User: A lone tyrosine stands among the aliphatic and polar side chains of a site on a four-helix bundle copper-binding protein. What makes a 66-residue minibinder better against this surface?

The target sequence: MDDRNNLLIESLQKCITACENCADACLDEDNLSEMVDCIRIDRDCADICATTLCLVVRDSDYMQPIIELCEQICADCAEECEKHDHDHCRQCARACRKCEEQCRKYLN

The starting binder: MSARERRKADLRKRISRAETAIKLFEKALRFIANHGGDMVLFGQFHKVYQRVKADKAEFQRLLRAL

The predicted pose of the binder on its target:
């Protein structure tokens, strides 16, 4: 497992944790109706990142198209989280942007 | 921009985002099916794919109602 894979693995792990925490925290916000779409993309991003992580660790032949999808989902999640003024959204957006960057570097 | 117009613009953006993701999901699912057919992996991606499609359909319904 090379250094590029290690950075991607770290970013996927942090992204999974940040997205799951953010989705759960959104459920407790007073403006819950405004947070529904954030919760949805957080859960989707966490699911895709978790599966991508498993493939990267296994050095899977499936990695190329999966990492393309992961990059897009992380970008979409970050865009959504950046709309909201909550600490958990900012933390999630930063983790998603880092993960997006690592996916992009892998694909180049 | 009115609140209604802002909501329409937001729904259109969410629909567009979902369409982009759906295309990538379909590419990934075809790749898995054509290269070994790992059914657990396929199922994991297919579950999220179906959720994104359902979300897009709901956004389209909400947009039509405005």
């Amino acid at each position: 497992m090379d250094d590029r894979n290690n950075l991607l693995i770290e970013s996927l792990q942090k992204c999974i944790t940040a997205c799951e925490n953010c989705a759960d925290a959104c459920l407790d916000e007073d403006n819950l109706s405004e947070m529904v779409d954030c919760i949805r993309i957080d859960r989707d991003c966490a699911d895709i990142c978790a599966t991508t992580l498993c493939l990267v660790v296994r050095d899977s032949d499936y990695m190329q198209p999966i990492i393309e999808l992961c990059e897009q989902i992380c970008a979409d999640c970050a865009e959504e989280c950046e709309k909201h003024d909550h600490d958990h959204c900012r933390q999630c957006a930063r983790a998603c942007r880092k993960c997006e960057e690592q996916c992009r570097k892998y694909l180049n | 921009m009115s609140a209604r117009e802002r909501r329409k613009a937001d729904l259109r953006k969410r629909i567009s985002r979902a369409e982009t993701a759906i295309k990538l999901f379909e590419k990934a699912l075809r790749f898995i099916a054509n290269h070994g057919g790992d059914m657990v992996l396929f199922g994991q991606f297919h579950k999220v794919y179906q959720r994104v499609k359902a979300d897009k359909a709901e956004f389209q319904r909400l947009l039509r109602a405005l």

Expert: All structures and binding effects here are computed predictions, and none is a measurement. The binder lays two helices across a nonpolar patch that includes the target's Ile48, Leu55, Ile66, Leu69 and that tyrosine, Tyr62. Nearby, binder arginines pair with the target's Asp37, Asp44, Asp47 and Glu80. Each variant is compared with the incumbent, the best design so far.

User: What does L41S do in the binder's second helix?

Expert: L41S greatly reduces predicted binding, so the start remains the incumbent. Leu41 rests against the target's Leu55 and Tyr62, whereas the serine variant cannot be placed reliably on the target. A small polar side chain is probably a poor cover for this nonpolar spot.

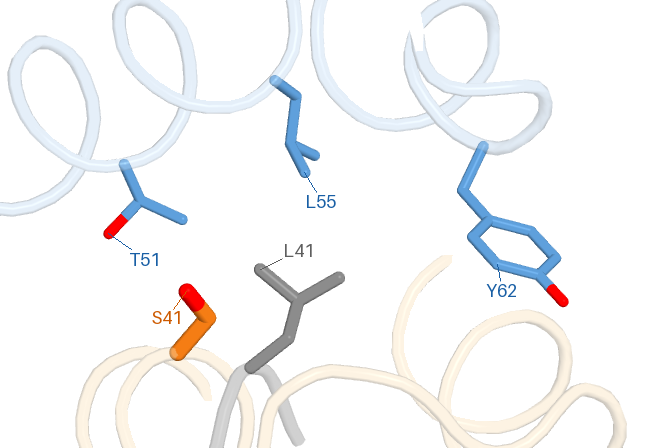
The L41S swap, with the old side chain in gray, the new one in orange, and the target's Thr51, Leu55 and Tyr62 in blue. These views use one predicted model apiece and draw its polar contacts as dashes; only those that persist from model to model count as bonds in the text.

User: And A21L, in the first helix?

Expert: Predicted binding is greatly improved, and the A21L variant becomes the incumbent. Ala21 only grazes the target's Leu69 and Ile73, while leucine settles against Gln72 and Ile73, plausibly filling spare room. The binder's Asp38 also gains a salt bridge to the target's Arg58, so the benefit may not be wholly local.

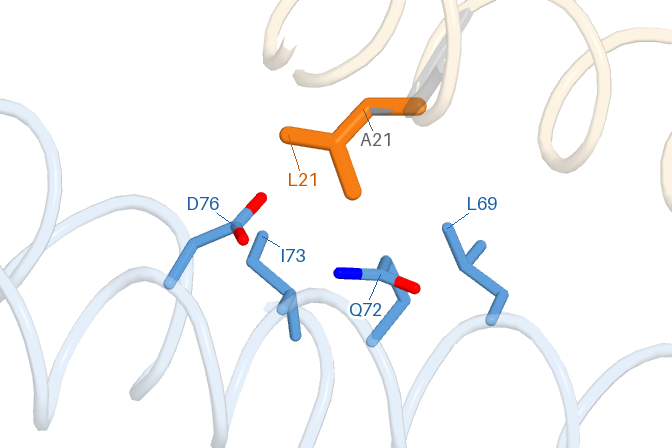
A21L beside the target's Leu69, Gln72, Ile73 and Asp76.

User: What about F25Y, one turn along?

Expert: With F25Y, predicted binding is sharply reduced, and Phe25 stays. Its ring lies against the target's Ile48 and Leu69. The tyrosine variant has no trustworthy bound structure, so the cause is uncertain, but burying a hydroxyl among hydrocarbons without a hydrogen-bond partner is usually costly.

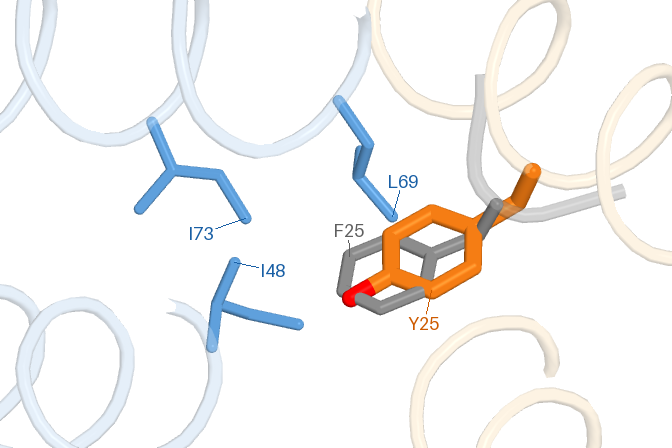
F25Y with the target's Ile48, Leu69 and Ile73.

User: How does K13H fare, earlier in that helix?

Expert: K13H improves predicted binding and is carried forward. In the incumbent, Lys13 forms a salt bridge with the target's Glu79. Histidine instead hydrogen-bonds to that glutamate and packs against it. The compact ring may offer a polar partner with less flexibility to lose than lysine.

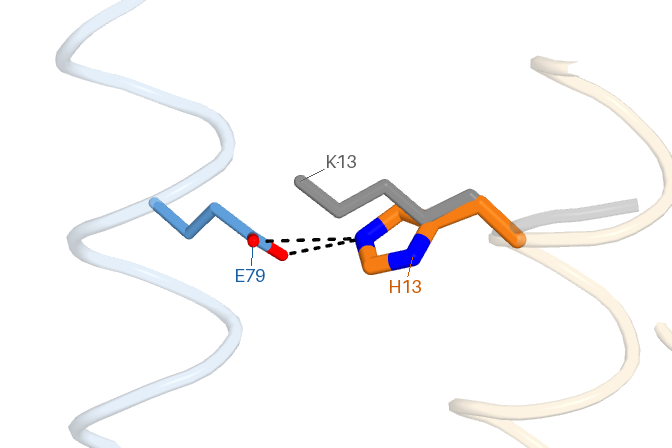
K13H next to the target's Glu79.

User: What happens with F45I, in the second helix?

Expert: Predicted binding is improved, so F45I joins A21L and K13H in the incumbent. Phe45 touches the target's Ile48, Thr51, Leu55, Ile66 and Leu69, and isoleucine keeps only Ile66 and Leu69. Meanwhile, the binder's Ile32, His35 and Asp38 pick up contacts with the target's Tyr62, although Ile32 leaves the target's Ile66 and binder Lys27 leaves its Pro65. The smaller side chain may let the binder seat better around the tyrosine.

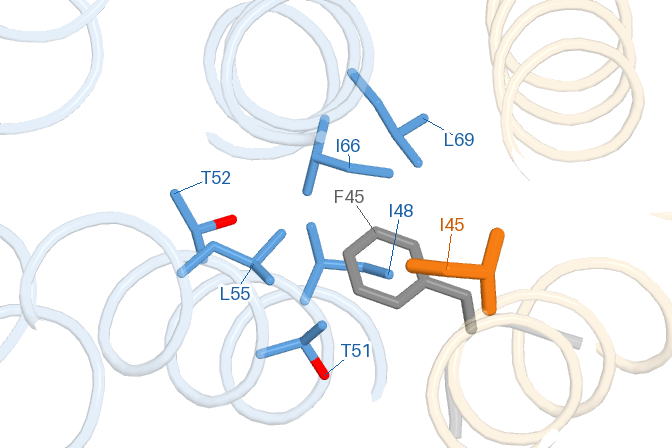
F45I among the target's Ile48, Thr51, Leu55, Ile66 and Leu69.

User: And Q44K, next door?

Expert: Q44K leaves predicted binding essentially unchanged and is not kept. Glutamine and lysine both merely brush the target's Thr51, and the added charge finds no partner.

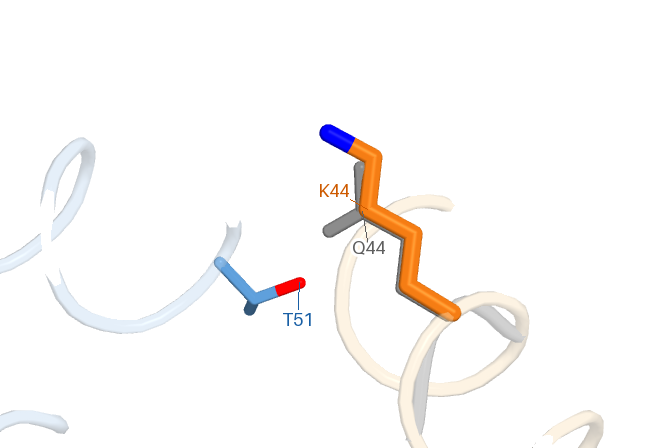
Q44K near the target's Thr51.

User: What does I45A do?

Expert: I45A reduces predicted binding, so isoleucine stays. Alanine gives up the packing against the target's Ile66 and Leu69 and scarcely reaches Ile48. The binder's Asp38 and Leu41 also lose their packing with the target's Tyr62, though other contacts form nearby. Taken with F45I, this suggests that the position suits a medium-sized nonpolar side chain.

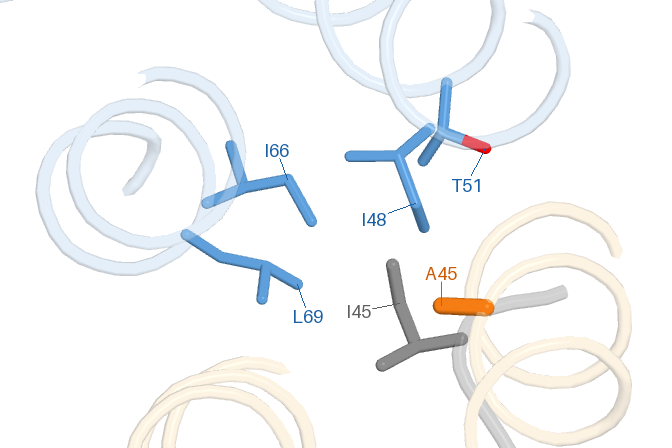
I45A with the target's Ile48, Thr51, Ile66 and Leu69.

User: How about Q44M?

Expert: Predicted binding is about the same with Q44M, and Gln44 remains. Methionine skims the target's Thr51 just as glutamine does, so this position seems too peripheral for a nonpolar side chain to help.

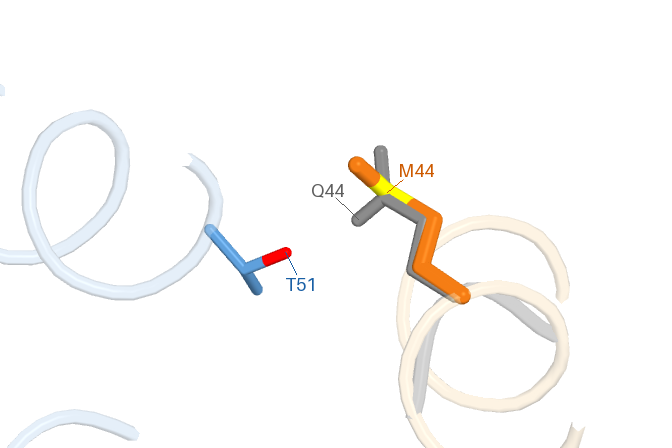
Q44M beside the target's Thr51.

User: What about R51Y, further along the second helix?

Expert: R51Y makes no appreciable difference to predicted binding, and the incumbent stands. Arg51 forms salt bridges with the target's Asp44 and Asp47, whereas tyrosine leans on Asp44. The binder's Lys47 takes over the pairing with Asp47, which may offset the loss.

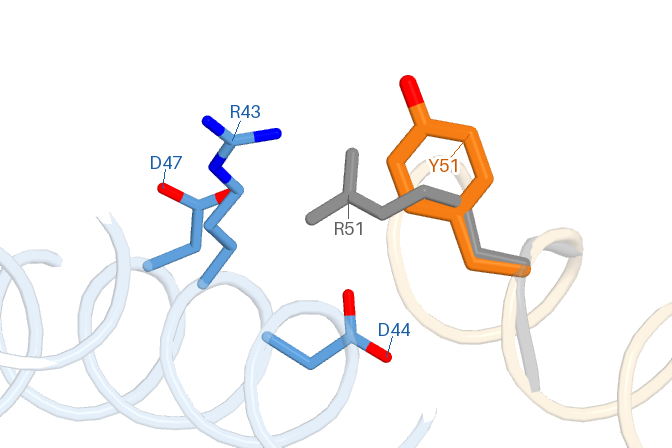
R51Y with the target's Arg43, Asp44 and Asp47.

User: And L24F, in the first helix?

Expert: L24F leaves predicted binding roughly unchanged, so leucine stays. Both side chains lie against the target's Leu69 and Gln72, and the ring also reaches Glu68. However, the binder's Thr20 and Leu21 lose contact with the target's Gln72 and Asp76, respectively, so the extra bulk may simply trade contacts.

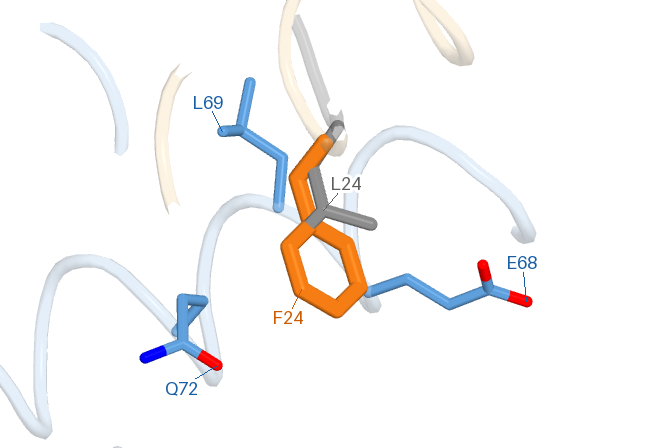
L24F alongside the target's Glu68, Leu69 and Gln72.

User: What comes of L41V?

Expert: Predicted binding holds about level, and L41V is not adopted. Valine keeps leucine's contact with the target's Leu55 but loses Tyr62. Elsewhere, binder Asp38 gains a backbone hydrogen bond with that tyrosine, and binder Gln44 and Ile45 engage the target's Thr51. Set beside serine, valine suggests that nonpolar character matters more here than full reach.

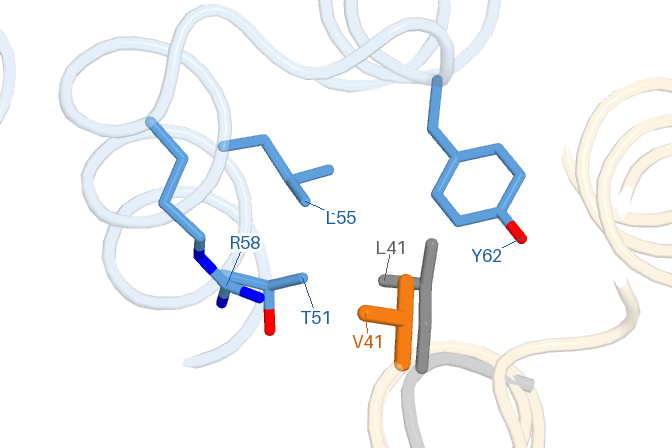
L41V among the target's Thr51, Leu55, Arg58 and Tyr62.

User: What if L21A restores the starting alanine?

Expert: With L21A, predicted binding is essentially unchanged, and the incumbent keeps Leu21. Leucine's packing against the target's Gln72, Ile73 and Asp76 fades to glancing contacts, while the binder's Phe25 gains contact with Ile73. The contacts do not fully explain why A21L helps so much earlier and its reversal costs so little now. With His13 and Ile45 present, the binder may depend less on this leucine.

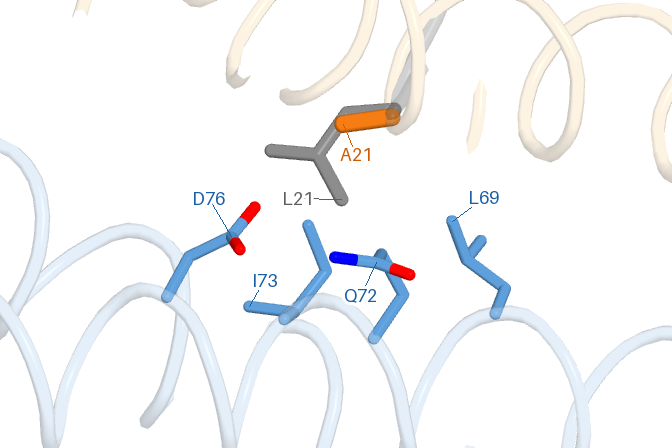
L21A with the target's Leu69, Gln72, Ile73 and Asp76.

User: How does V48W fare in the second helix?

Expert: Predicted binding is reduced by V48W, so valine is retained. Tryptophan keeps valine's contacts with the target's Asp44, Asp47 and Ile48 and adds Ile73. Yet binder Phe25 parts from target Ile48, binder Leu21 from target Asp76, and binder Arg51 from target Asp47. The bulky ring probably crowds the interface and displaces its neighbours.

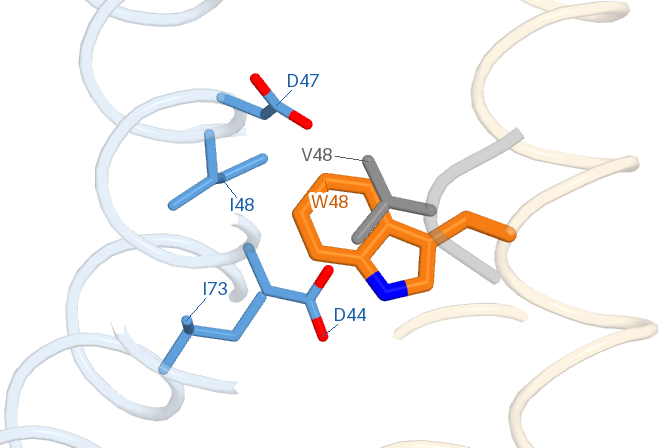
V48W among the target's Asp44, Asp47, Ile48 and Ile73.

User: And T20E, in the first helix?

Expert: T20E has little effect on predicted binding and is set aside. Thr20 rests on the target's Gln72, while glutamate makes no lasting contact, so that packing appears dispensable. The binder's Arg17 also shifts its salt bridges from the target's Glu79 and Glu80 to Asp76.

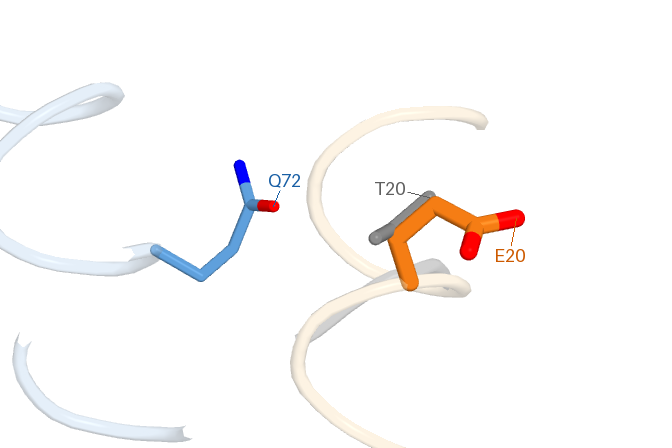
T20E near the target's Gln72.

User: What does K47Y do in the second helix?

Expert: Predicted binding is about unchanged with K47Y, so lysine stays. Lys47 hardly meets the target's Asp47, and tyrosine finds no stable partner, consistent with a position on the fringe.

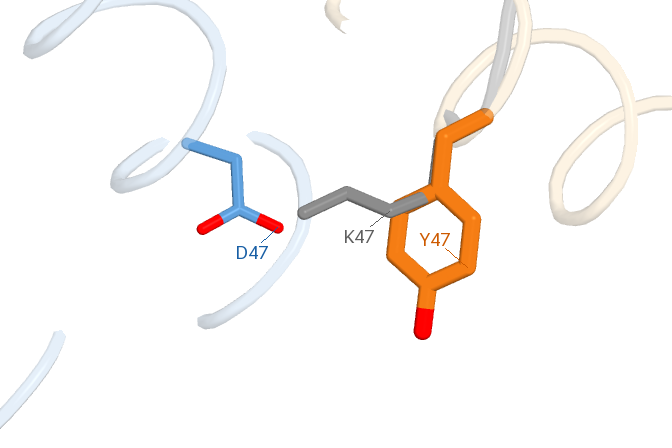
K47Y beside the target's Asp47.

User: What about L24Y?

Expert: L24Y leaves predicted binding much the same and is not carried forward. Like phenylalanine, tyrosine adds the target's Glu68 to Leu69 and Gln72, with the same losses at binder Thr20 and Leu21. A hydroxyl is tolerated here, unlike at position 25, perhaps because the surroundings are more polar.

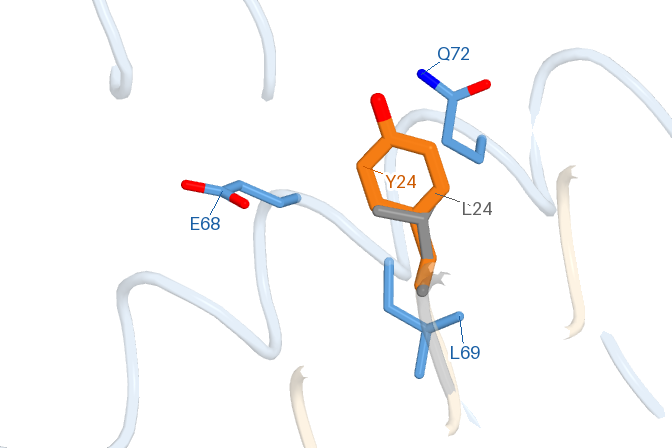
L24Y with the target's Glu68, Leu69 and Gln72.

User: Which design is best overall?

Expert: The incumbent carrying K13H, A21L and F45I, whose predicted binding is greatly improved over the start and whose interface is modelled with confidence.

Its sequence: MSARERRKADLRHRISRAETLIKLFEKALRFIANHGGDMVLFGQIHKVYQRVKADKAEFQRLLRAL

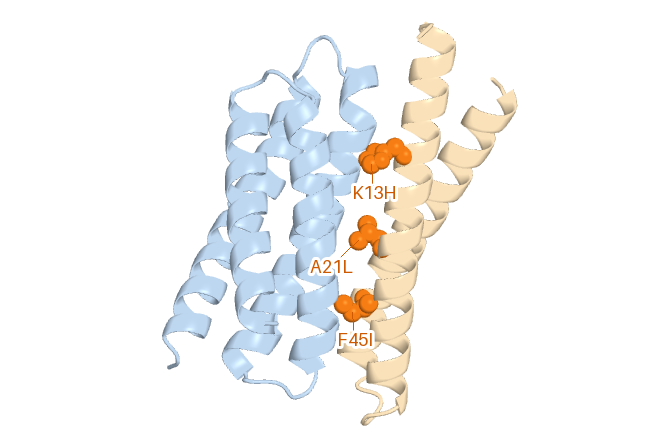
The final complex, with the target in pale blue, the binder in pale orange, and the side chains changed by K13H, A21L and F45I as orange spheres.

User: So what does this target want from a binder?

Expert: The predictions favor a nonpolar core of well-fitted side chains. That means Phe25 against the target's Ile48 and Leu69, isoleucine at 45 against its Ile66 and Leu69, leucine or valine at 41 against its Leu55, and compact valine at 48. Leucine at 21 helps greatly in one background but is dispensable in another.

Around that core, they favor histidine at 13 facing the target's Glu79. The best design also surrounds the target's Tyr62 with binder Phe31, Ile32, His35 and Asp38, and meets its acidic residues with Arg14 and Arg17, though no swap tests these directly. Binder positions 20, 24, 44, 47 and 51 tolerate the swaps tried without gain. The predictions argue against serine at 41, tyrosine at 25, alanine at 45, and extra bulk from phenylalanine at 45 or tryptophan at 48.